# Editing a nanobody against an SCP-like extracellular protein

A surface that mixes nonpolar side chains, polar groups and exposed strand backbone poses a chemical problem: a binder must cover the greasy parts without leaving buried hydrogen-bonding groups unpaired. The target here, an SCP-like extracellular protein from Nostocales (possibly one domain of it), presents such a site. All structures and binding effects below are predicted by computation rather than measured.

Target sequence: MILIFQFLGDCWFHLILFKQPLNNERFRAGLSLLRLNSKLIAAAQAHSNDMARHNRLSHTGSDGSLMVDRMRRYGYNYRWAGENIAYGQTSAQEVMQSWMNSAGHRQNILDPNFRDVGIAYAYGNTFYWTQNFGA

Starting nanobody: DVQLVESGGGLVQAGGSLGLSCAASGTTLSGNYMGWYRQAPGKQREMVATSDRKGKINYADSAKGRFTISRDNAKNTVYLQMNSLKPEDTAVYYCNYDAQRSGGSARAYWGQGTQVTVSS

Predicted structure:
Amino acid sequence: MILIFQFLGDCWFHLILFKQPLNNERFRAGLSLLRLNSKLIAAAQAHSNDMARHNRLSHTGSDGSLMVDRMRRYGYNYRWAGENIAYGQTSAQEVMQSWMNSAGHRQNILDPNFRDVGIAYAYGNTFYWTQNFGA
Amino acid sequence: DVQLVESGGGLVQAGGSLGLSCAASGTTLSGNYMGWYRQAPGKQREMVATSDRKGKINYADSAKGRFTISRDNAKNTVYLQMNSLKPEDTAVYYCNYDAQRSGGSARAYWGQGTQVTVSS
């Protein structure tokens, strides 16, 4: 109960802690900044919760869902979609650095087609992180 | 750059058949999720048929027994064979592709769609 409310109700936390490092990287690359999107945050939070609950890093949810199924479930309609996942990092700065050091993850962060982002984490046997991108 | 191009749509009489194809470029369809979705006027886009990364196929209840998804890796193309078509199958049909990379990144794309119209 309290954990679900904390994850869903922390939009200002996402605005300050998670969005700024991502948009710093996009600003350095000359790209438009991404906007936090509550539907993408909800999709990312649901997936982080699922990964943490099952102690498993996967783009496929325990119910067989893919990122686009989850995004649509929360009402986000996309032309372009992306997802980054990770586990083990203990801060937003650390996970952002890890993603920027990985070509596939960096490609999502620096994609000029995206306009919206949602980021979330959950704790299981470690922290599980999800970034969802859309436009 | 990944590009998906649907083709094969058109006008068909109820009870007829139509074959759709989705040609991919800039990526390889083998080993990745692919799906067909459709959107009728005033409705949300809905799943019709999917093939997951392990080749497991799912159909929407409305498509079971009538539609068949398949792929040709040599042509980098996914197909939807639609038989026993009904007026309620009228929609724009979209190809969907979801690539998961090792290391925990994924991207998904839609094609531009092909119109299927089933007249009574």

Numbering is sequential along each chain, not by an antibody scheme. The starting nanobody lays its CDR3 loop along target Ala81, Glu83 and Ile85, with framework residues near target Arg72 and Tyr78. Every edit is made to the working design, the best nanobody so far, which is also the basis for comparison.

## 1. Tyr33→Val, Arg53→Ser, Arg107→His, Ala108→Gly

These edits are predicted to diminish binding. No reliable pose emerges, so the cause is uncertain, but they remove the ring that rested on target Leu66 and the arginine that formed a salt bridge with target Asp111.

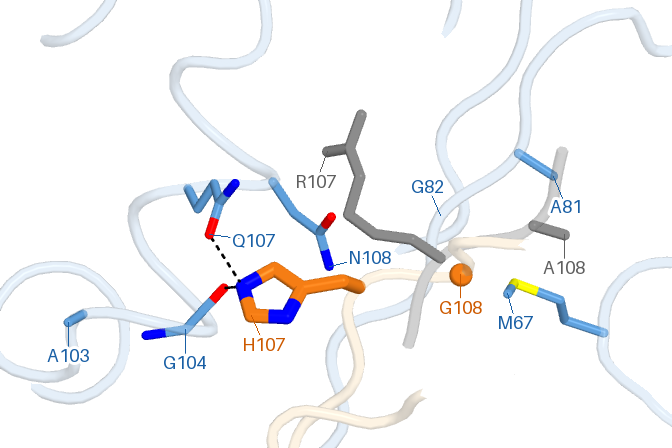
Arg107→His and Ala108→Gly near target Ala81 and Asn108, with old side chains gray, new ones orange and target residues blue. Throughout, dashed lines are the polar contacts of just the one model drawn; the text goes by what most predictions agree on, which may be fewer bonds.

## 2. Ser102→Thr, Gly103→Pro, Ala106→Leu

The predicted effect is strongly positive, and this becomes the working design. Thr102 packs against target Gly104 and His105, where serine had no stable contact. Leu106 keeps alanine's backbone hydrogen bonds while reaching the nonpolar target Met67. Pro103 retains a backbone bond to target His105 and may stiffen the loop. The pose also shifts, and no edit can be credited separately.

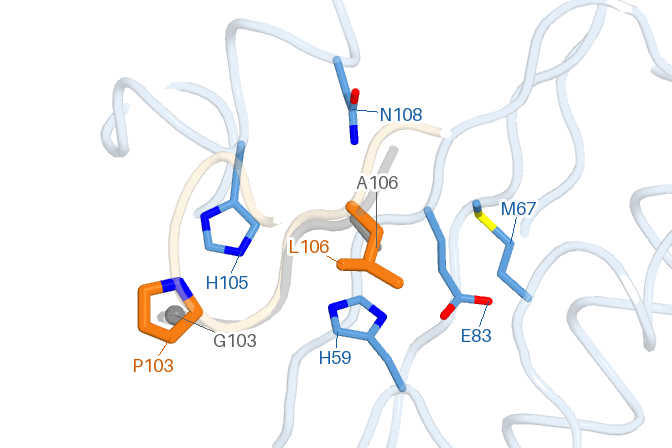
Ala106→Leu and Gly103→Pro beside target His59, Met67 and His105.

## 3. Gly104→Ser

This single CDR3 edit is predicted to diminish binding sharply. Serine adds a hydrogen bond to target His105 and packing on target Ile85, but the pose shifts: binder Tyr33 leaves target His59, and binder Tyr37 leaves target Val68 and Asp69. Those losses may outweigh the local gain.

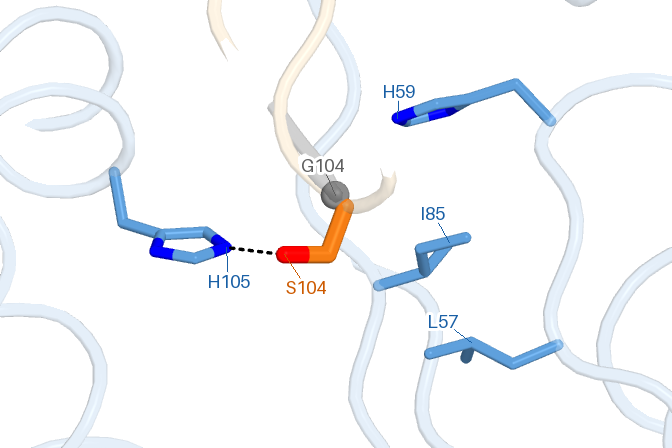
Gly104→Ser beside target Ile85 and His105.

## 4. Asp98→Phe, Gly104→Ser, Ala108→Gly

This design is less likely to bind, by the model. Phe98 covers target Met67 and Val68, which aspartate only grazed, and Gly108 keeps the backbone bond to target Ala81. Ser104 repeats its local gains, but binder Tyr33 and Tyr37 lose the same contacts as in design 3.

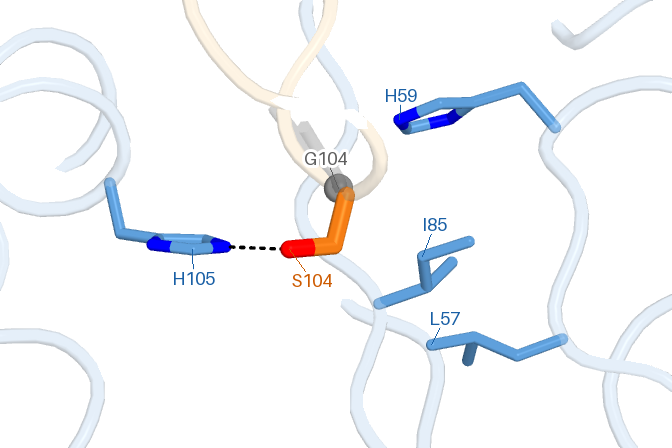
Gly104→Ser with target His59, Ile85 and His105.

## 5. Asn58→His, Arg101→Leu, Gly104→Arg, Ser105→Tyr

The predicted effect is strongly negative. Leu101 cannot reproduce arginine's polar bonds to target Asn108 and Asp111, and His58 makes no lasting contact. The nanobody adopts a different pose, with Arg104 pairing with target Glu83 instead of Ile85 and Tyr105 moving to target Trp80 and Phe114. The larger side chains probably do not fit the original arrangement.

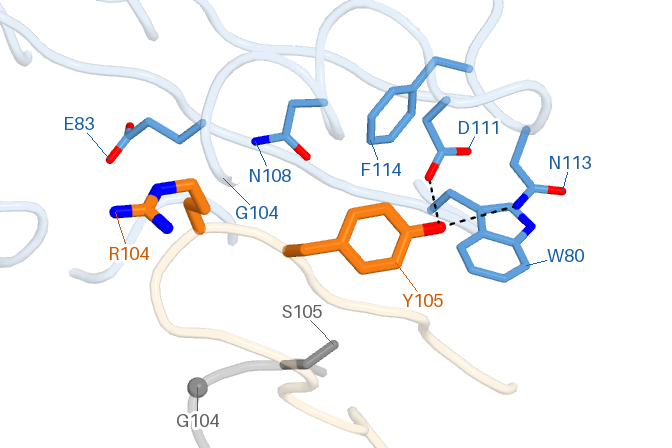
Ser105→Tyr and Gly104→Arg near target Trp80, Glu83 and Phe114, with the old binder laid onto the new pose.

## 6. Lys54→Glu, Asp98→Phe, Gln100→Trp, Gly104→Ser

Together these edits are predicted to boost binding, giving a new working design. Phe98 spans target Leu66, Met67 and Val68, while Trp100 lies against target His59 and Leu66, where glutamine only brushed the histidine. Ser104 again bonds to target His105, and Glu54 has no stable partner. Since serine alone was unfavorable, the aromatic cover plausibly drives the gain, though neither ring is tested alone.

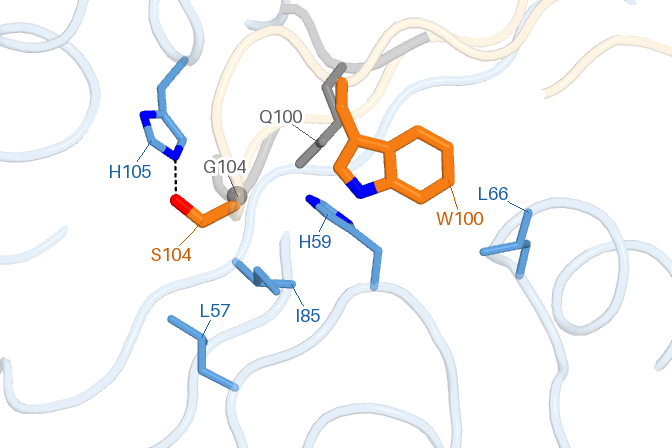
Gly104→Ser and Gln100→Trp beside target His59, Leu66, Ile85 and His105.

## 7. Arg101→Tyr, Pro103→Arg, Ser104→Asn, Arg107→Ser

By the model, this design is far less likely to bind. Its pose is unresolved. The replaced arginines had hydrogen-bonded to target Gln107 and Asn108 and paired with target Asp111, so this polar patch may be left poorly served.

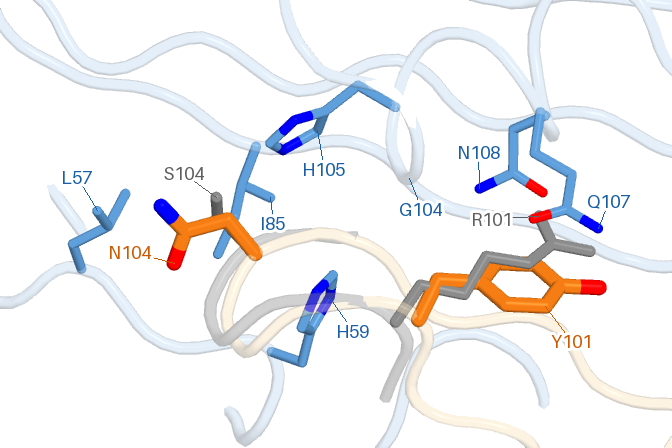
Ser104→Asn and Arg101→Tyr near target His105, Gln107 and Asn108.

## 8. Asn32→Arg, Asn58→Thr, Phe98→Leu

The predicted effect is negative. Positions 32 and 58 make no stable contact before or after. Leu98 reaches only target Leu66, giving up Met67 and Val68, and several framework contacts lapse. This nonpolar patch seems to prefer the broader ring.

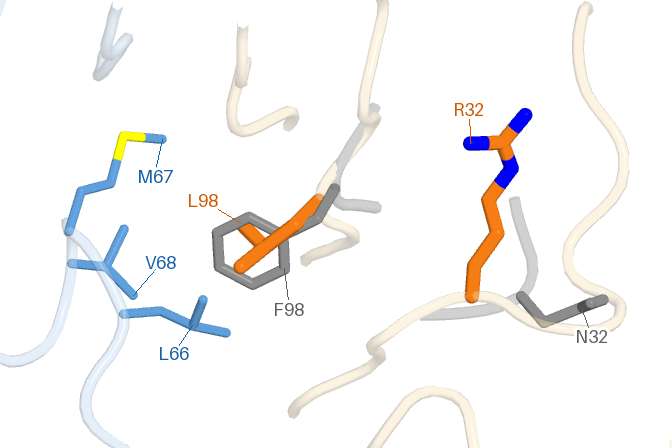
Phe98→Leu and Asn32→Arg, with target Leu66, Met67 and Val68.

## 9. Arg101→Ile

The edit is predicted to diminish binding. Isoleucine still packs against target Gly104 and Gln107 but cannot hydrogen-bond to Gln107 or Asn108, and binder Thr102 slips off target His105. Arginine's polar tip appears to matter.

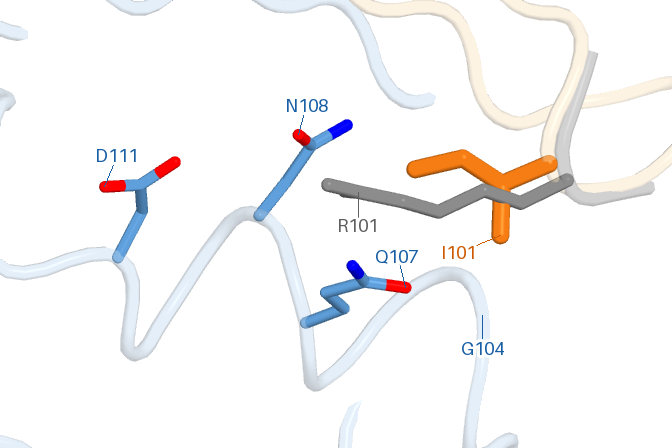
Arg101→Ile beside target Gly104, Gln107 and Asn108.

## 10. Ala108→Gly

The predicted effect is positive, and the edit joins the working design. The backbone bond to target Ala81 persists, and framework Arg45 gains a hydrogen bond to the backbone of target Arg79. Losing the methyl group may let the nanobody settle more comfortably. Designs 1 and 4 included this edit but could not separate it from the others.

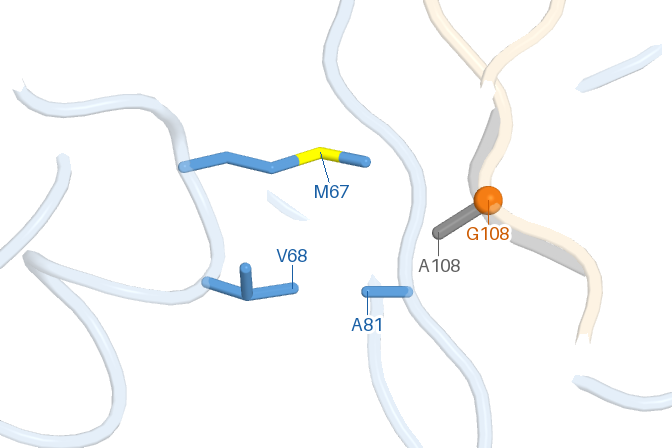
Ala108→Gly beside target Met67, Val68 and Ala81.

## 11. Tyr33→Trp, Phe98→Arg, Trp100→Tyr, Pro103→Trp

These edits are predicted to diminish binding greatly. The model finds no dependable pose. The former residues at 33, 98 and 100 all rested on target Leu66, and a charge at 98 is probably a poor match for that greasy surface.

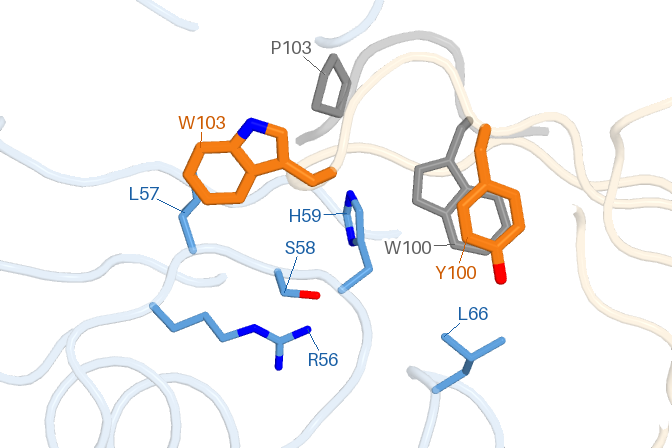
Trp100→Tyr and Pro103→Trp near target His59 and Leu66, with the variant laid onto the earlier pose.

## 12. Thr102→His, Pro103→Ser, Leu106→Trp

This design is much less likely to bind, by the model, and cannot be placed with confidence. Threonine had fitted against target His105, and leucine against target His59 and Met67. Crowding by the larger rings is one possible explanation.

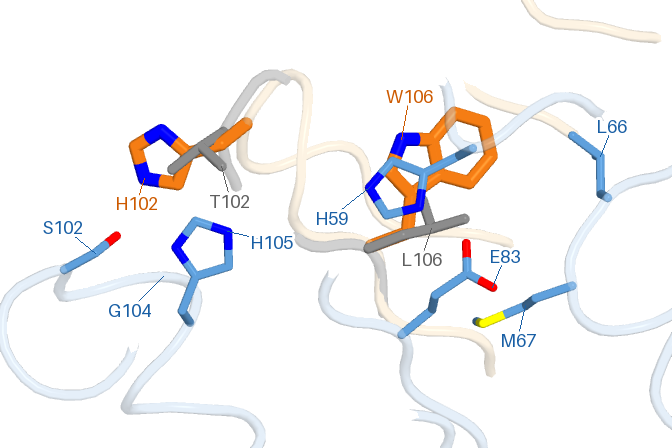
Leu106→Trp and Thr102→His near target His59, Met67 and His105.

## 13. Glu54→Gly, Phe98→Leu, Trp100→Phe, Ser104→Asp

The predicted effect is strongly negative. Leu98 misses target Met67, Phe100 misses target Leu66, and Asp104 lacks serine's side-chain bond to target His105. Position 54 remains out of contact. New polar contacts elsewhere, including a salt bridge from binder Arg101 to target Asp111, apparently fail to offset the thinner packing.

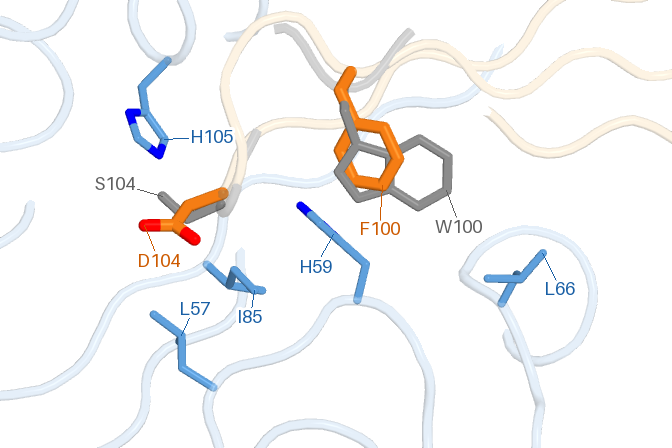
Ser104→Asp and Trp100→Phe beside target His59, Leu66 and His105.

## 14. Arg101→Ile

Repeated on the working design that now carries Gly108, this edit is predicted to diminish binding severely. No trustworthy pose results. Removing the hydrogen bonds to target Gln107 and Asn108 again seems costly, though the contacts do not explain the larger penalty.

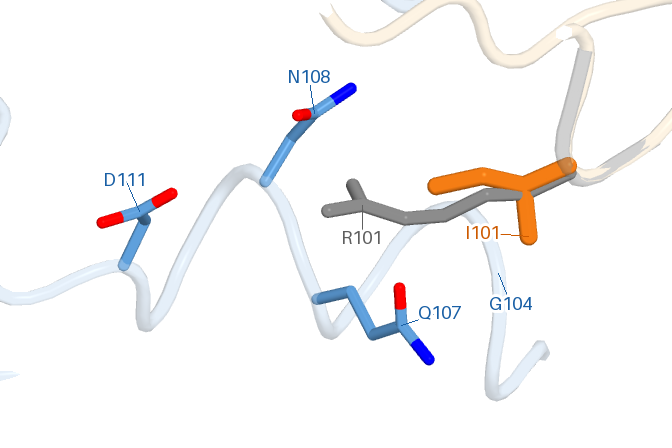
Arg101→Ile near target Gln107, Asn108 and Asp111.

## 15. Tyr33→Arg, Ser105→Thr, Arg107→Lys, Gly108→Pro

By the model, binding becomes far less likely. Without a credible pose, the reasons are conjecture. Proline lacks the amide hydrogen that backbone pairing with target Ala81 may need, and threonine's methyl could disturb serine's bonds to target Asn84 and Asn108.

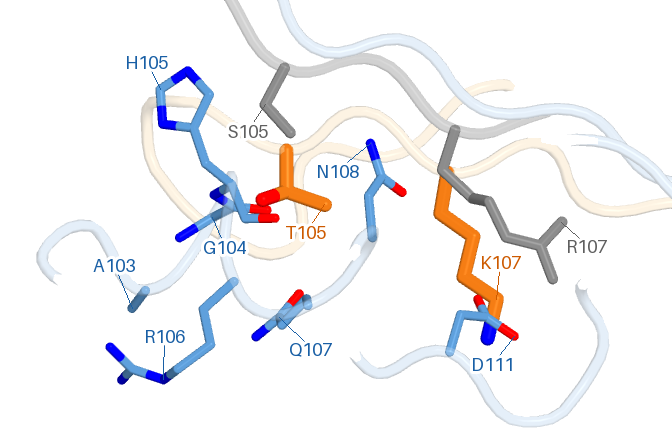
Ser105→Thr and Arg107→Lys near target His105, Asn108 and Asp111, with the variant laid onto the earlier pose.

## 16. Tyr33→Ala, Pro103→Glu, Ser105→Gly, Leu106→Met

A large negative effect is predicted. Met106 preserves leucine's contacts, and Glu103, like proline, only skims the target. The likelier causes are Ala33, which no longer reaches target Leu66, and Gly105, which lacks the hydroxyl that bonded to target Asn84, Gly104 and Asn108.

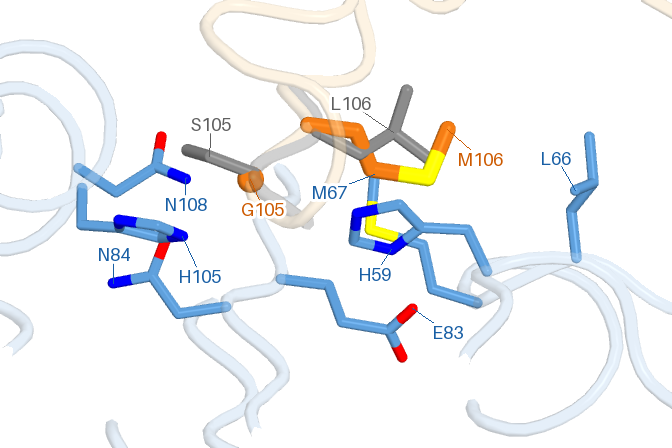
Leu106→Met and Ser105→Gly beside target Met67, Asn84 and Asn108.

## 17. Thr102→Asn, Pro103→Ile, Ser104→Tyr

These edits are predicted to diminish binding substantially. The pose is again undetermined. Serine sat against target Ile85 and His105, where tyrosine may be too bulky, although the neighboring edits could share the cost.

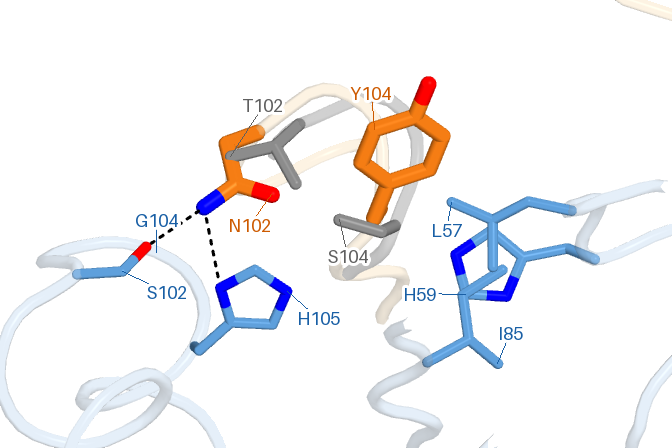
Ser104→Tyr and Thr102→Asn near target Ile85 and His105.

## What the predictions favor

The best design overall is design 10, which also carries the edits of designs 2 and 6. It is far more likely to bind than the starting nanobody, by the model, and its interface is predicted with confidence.

Final nanobody: DVQLVESGGGLVQAGGSLGLSCAASGTTLSGNYMGWYRQAPGKQREMVATSDREGKINYADSAKGRFTISRDNAKNTVYLQMNSLKPEDTAVYYCNYFAWRTPSSLRGYWGQGTQVTVSS

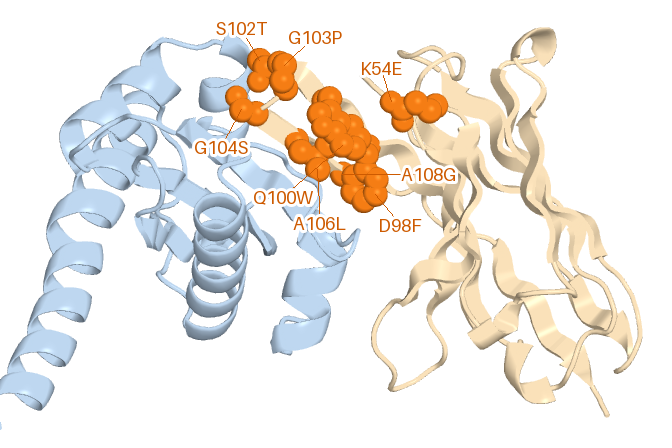
The whole final complex, with the target pale blue, the binder pale orange and side chains that differ from the start as orange spheres.

The predictions favor broad nonpolar cover of target His59, Leu66, Met67 and Val68, supplied by binder Tyr33, Phe98, Trp100 and Leu106. Framework Tyr37, Gln44, Arg45 and Trp110 extend the interface from target Val68 to Arg72, Tyr78 and Trp80.

Binder positions 104, 106 and 108 pair with the backbone of target Ile85, Glu83 and Ala81. Glycine is preferred to alanine at 108, and position 104 appears to need a small residue, with serine favored only in combination with the edits of design 6. On the polar side, binder Thr102 packs against target His105, Ser105 bonds to target Asn84 and Asn108, Arg101 to target Gln107 and Asn108, and Arg107 pairs with target Asp111.

The clearest edit to avoid is a nonpolar replacement for binder Arg101. Less certainly, because these edits came in groups, the predictions disfavor shrinking the aromatic side chains, placing a charge at 98, adding bulk at 104 or 105, removing the hydroxyl at 105, and introducing tryptophan at 106 or proline at 108.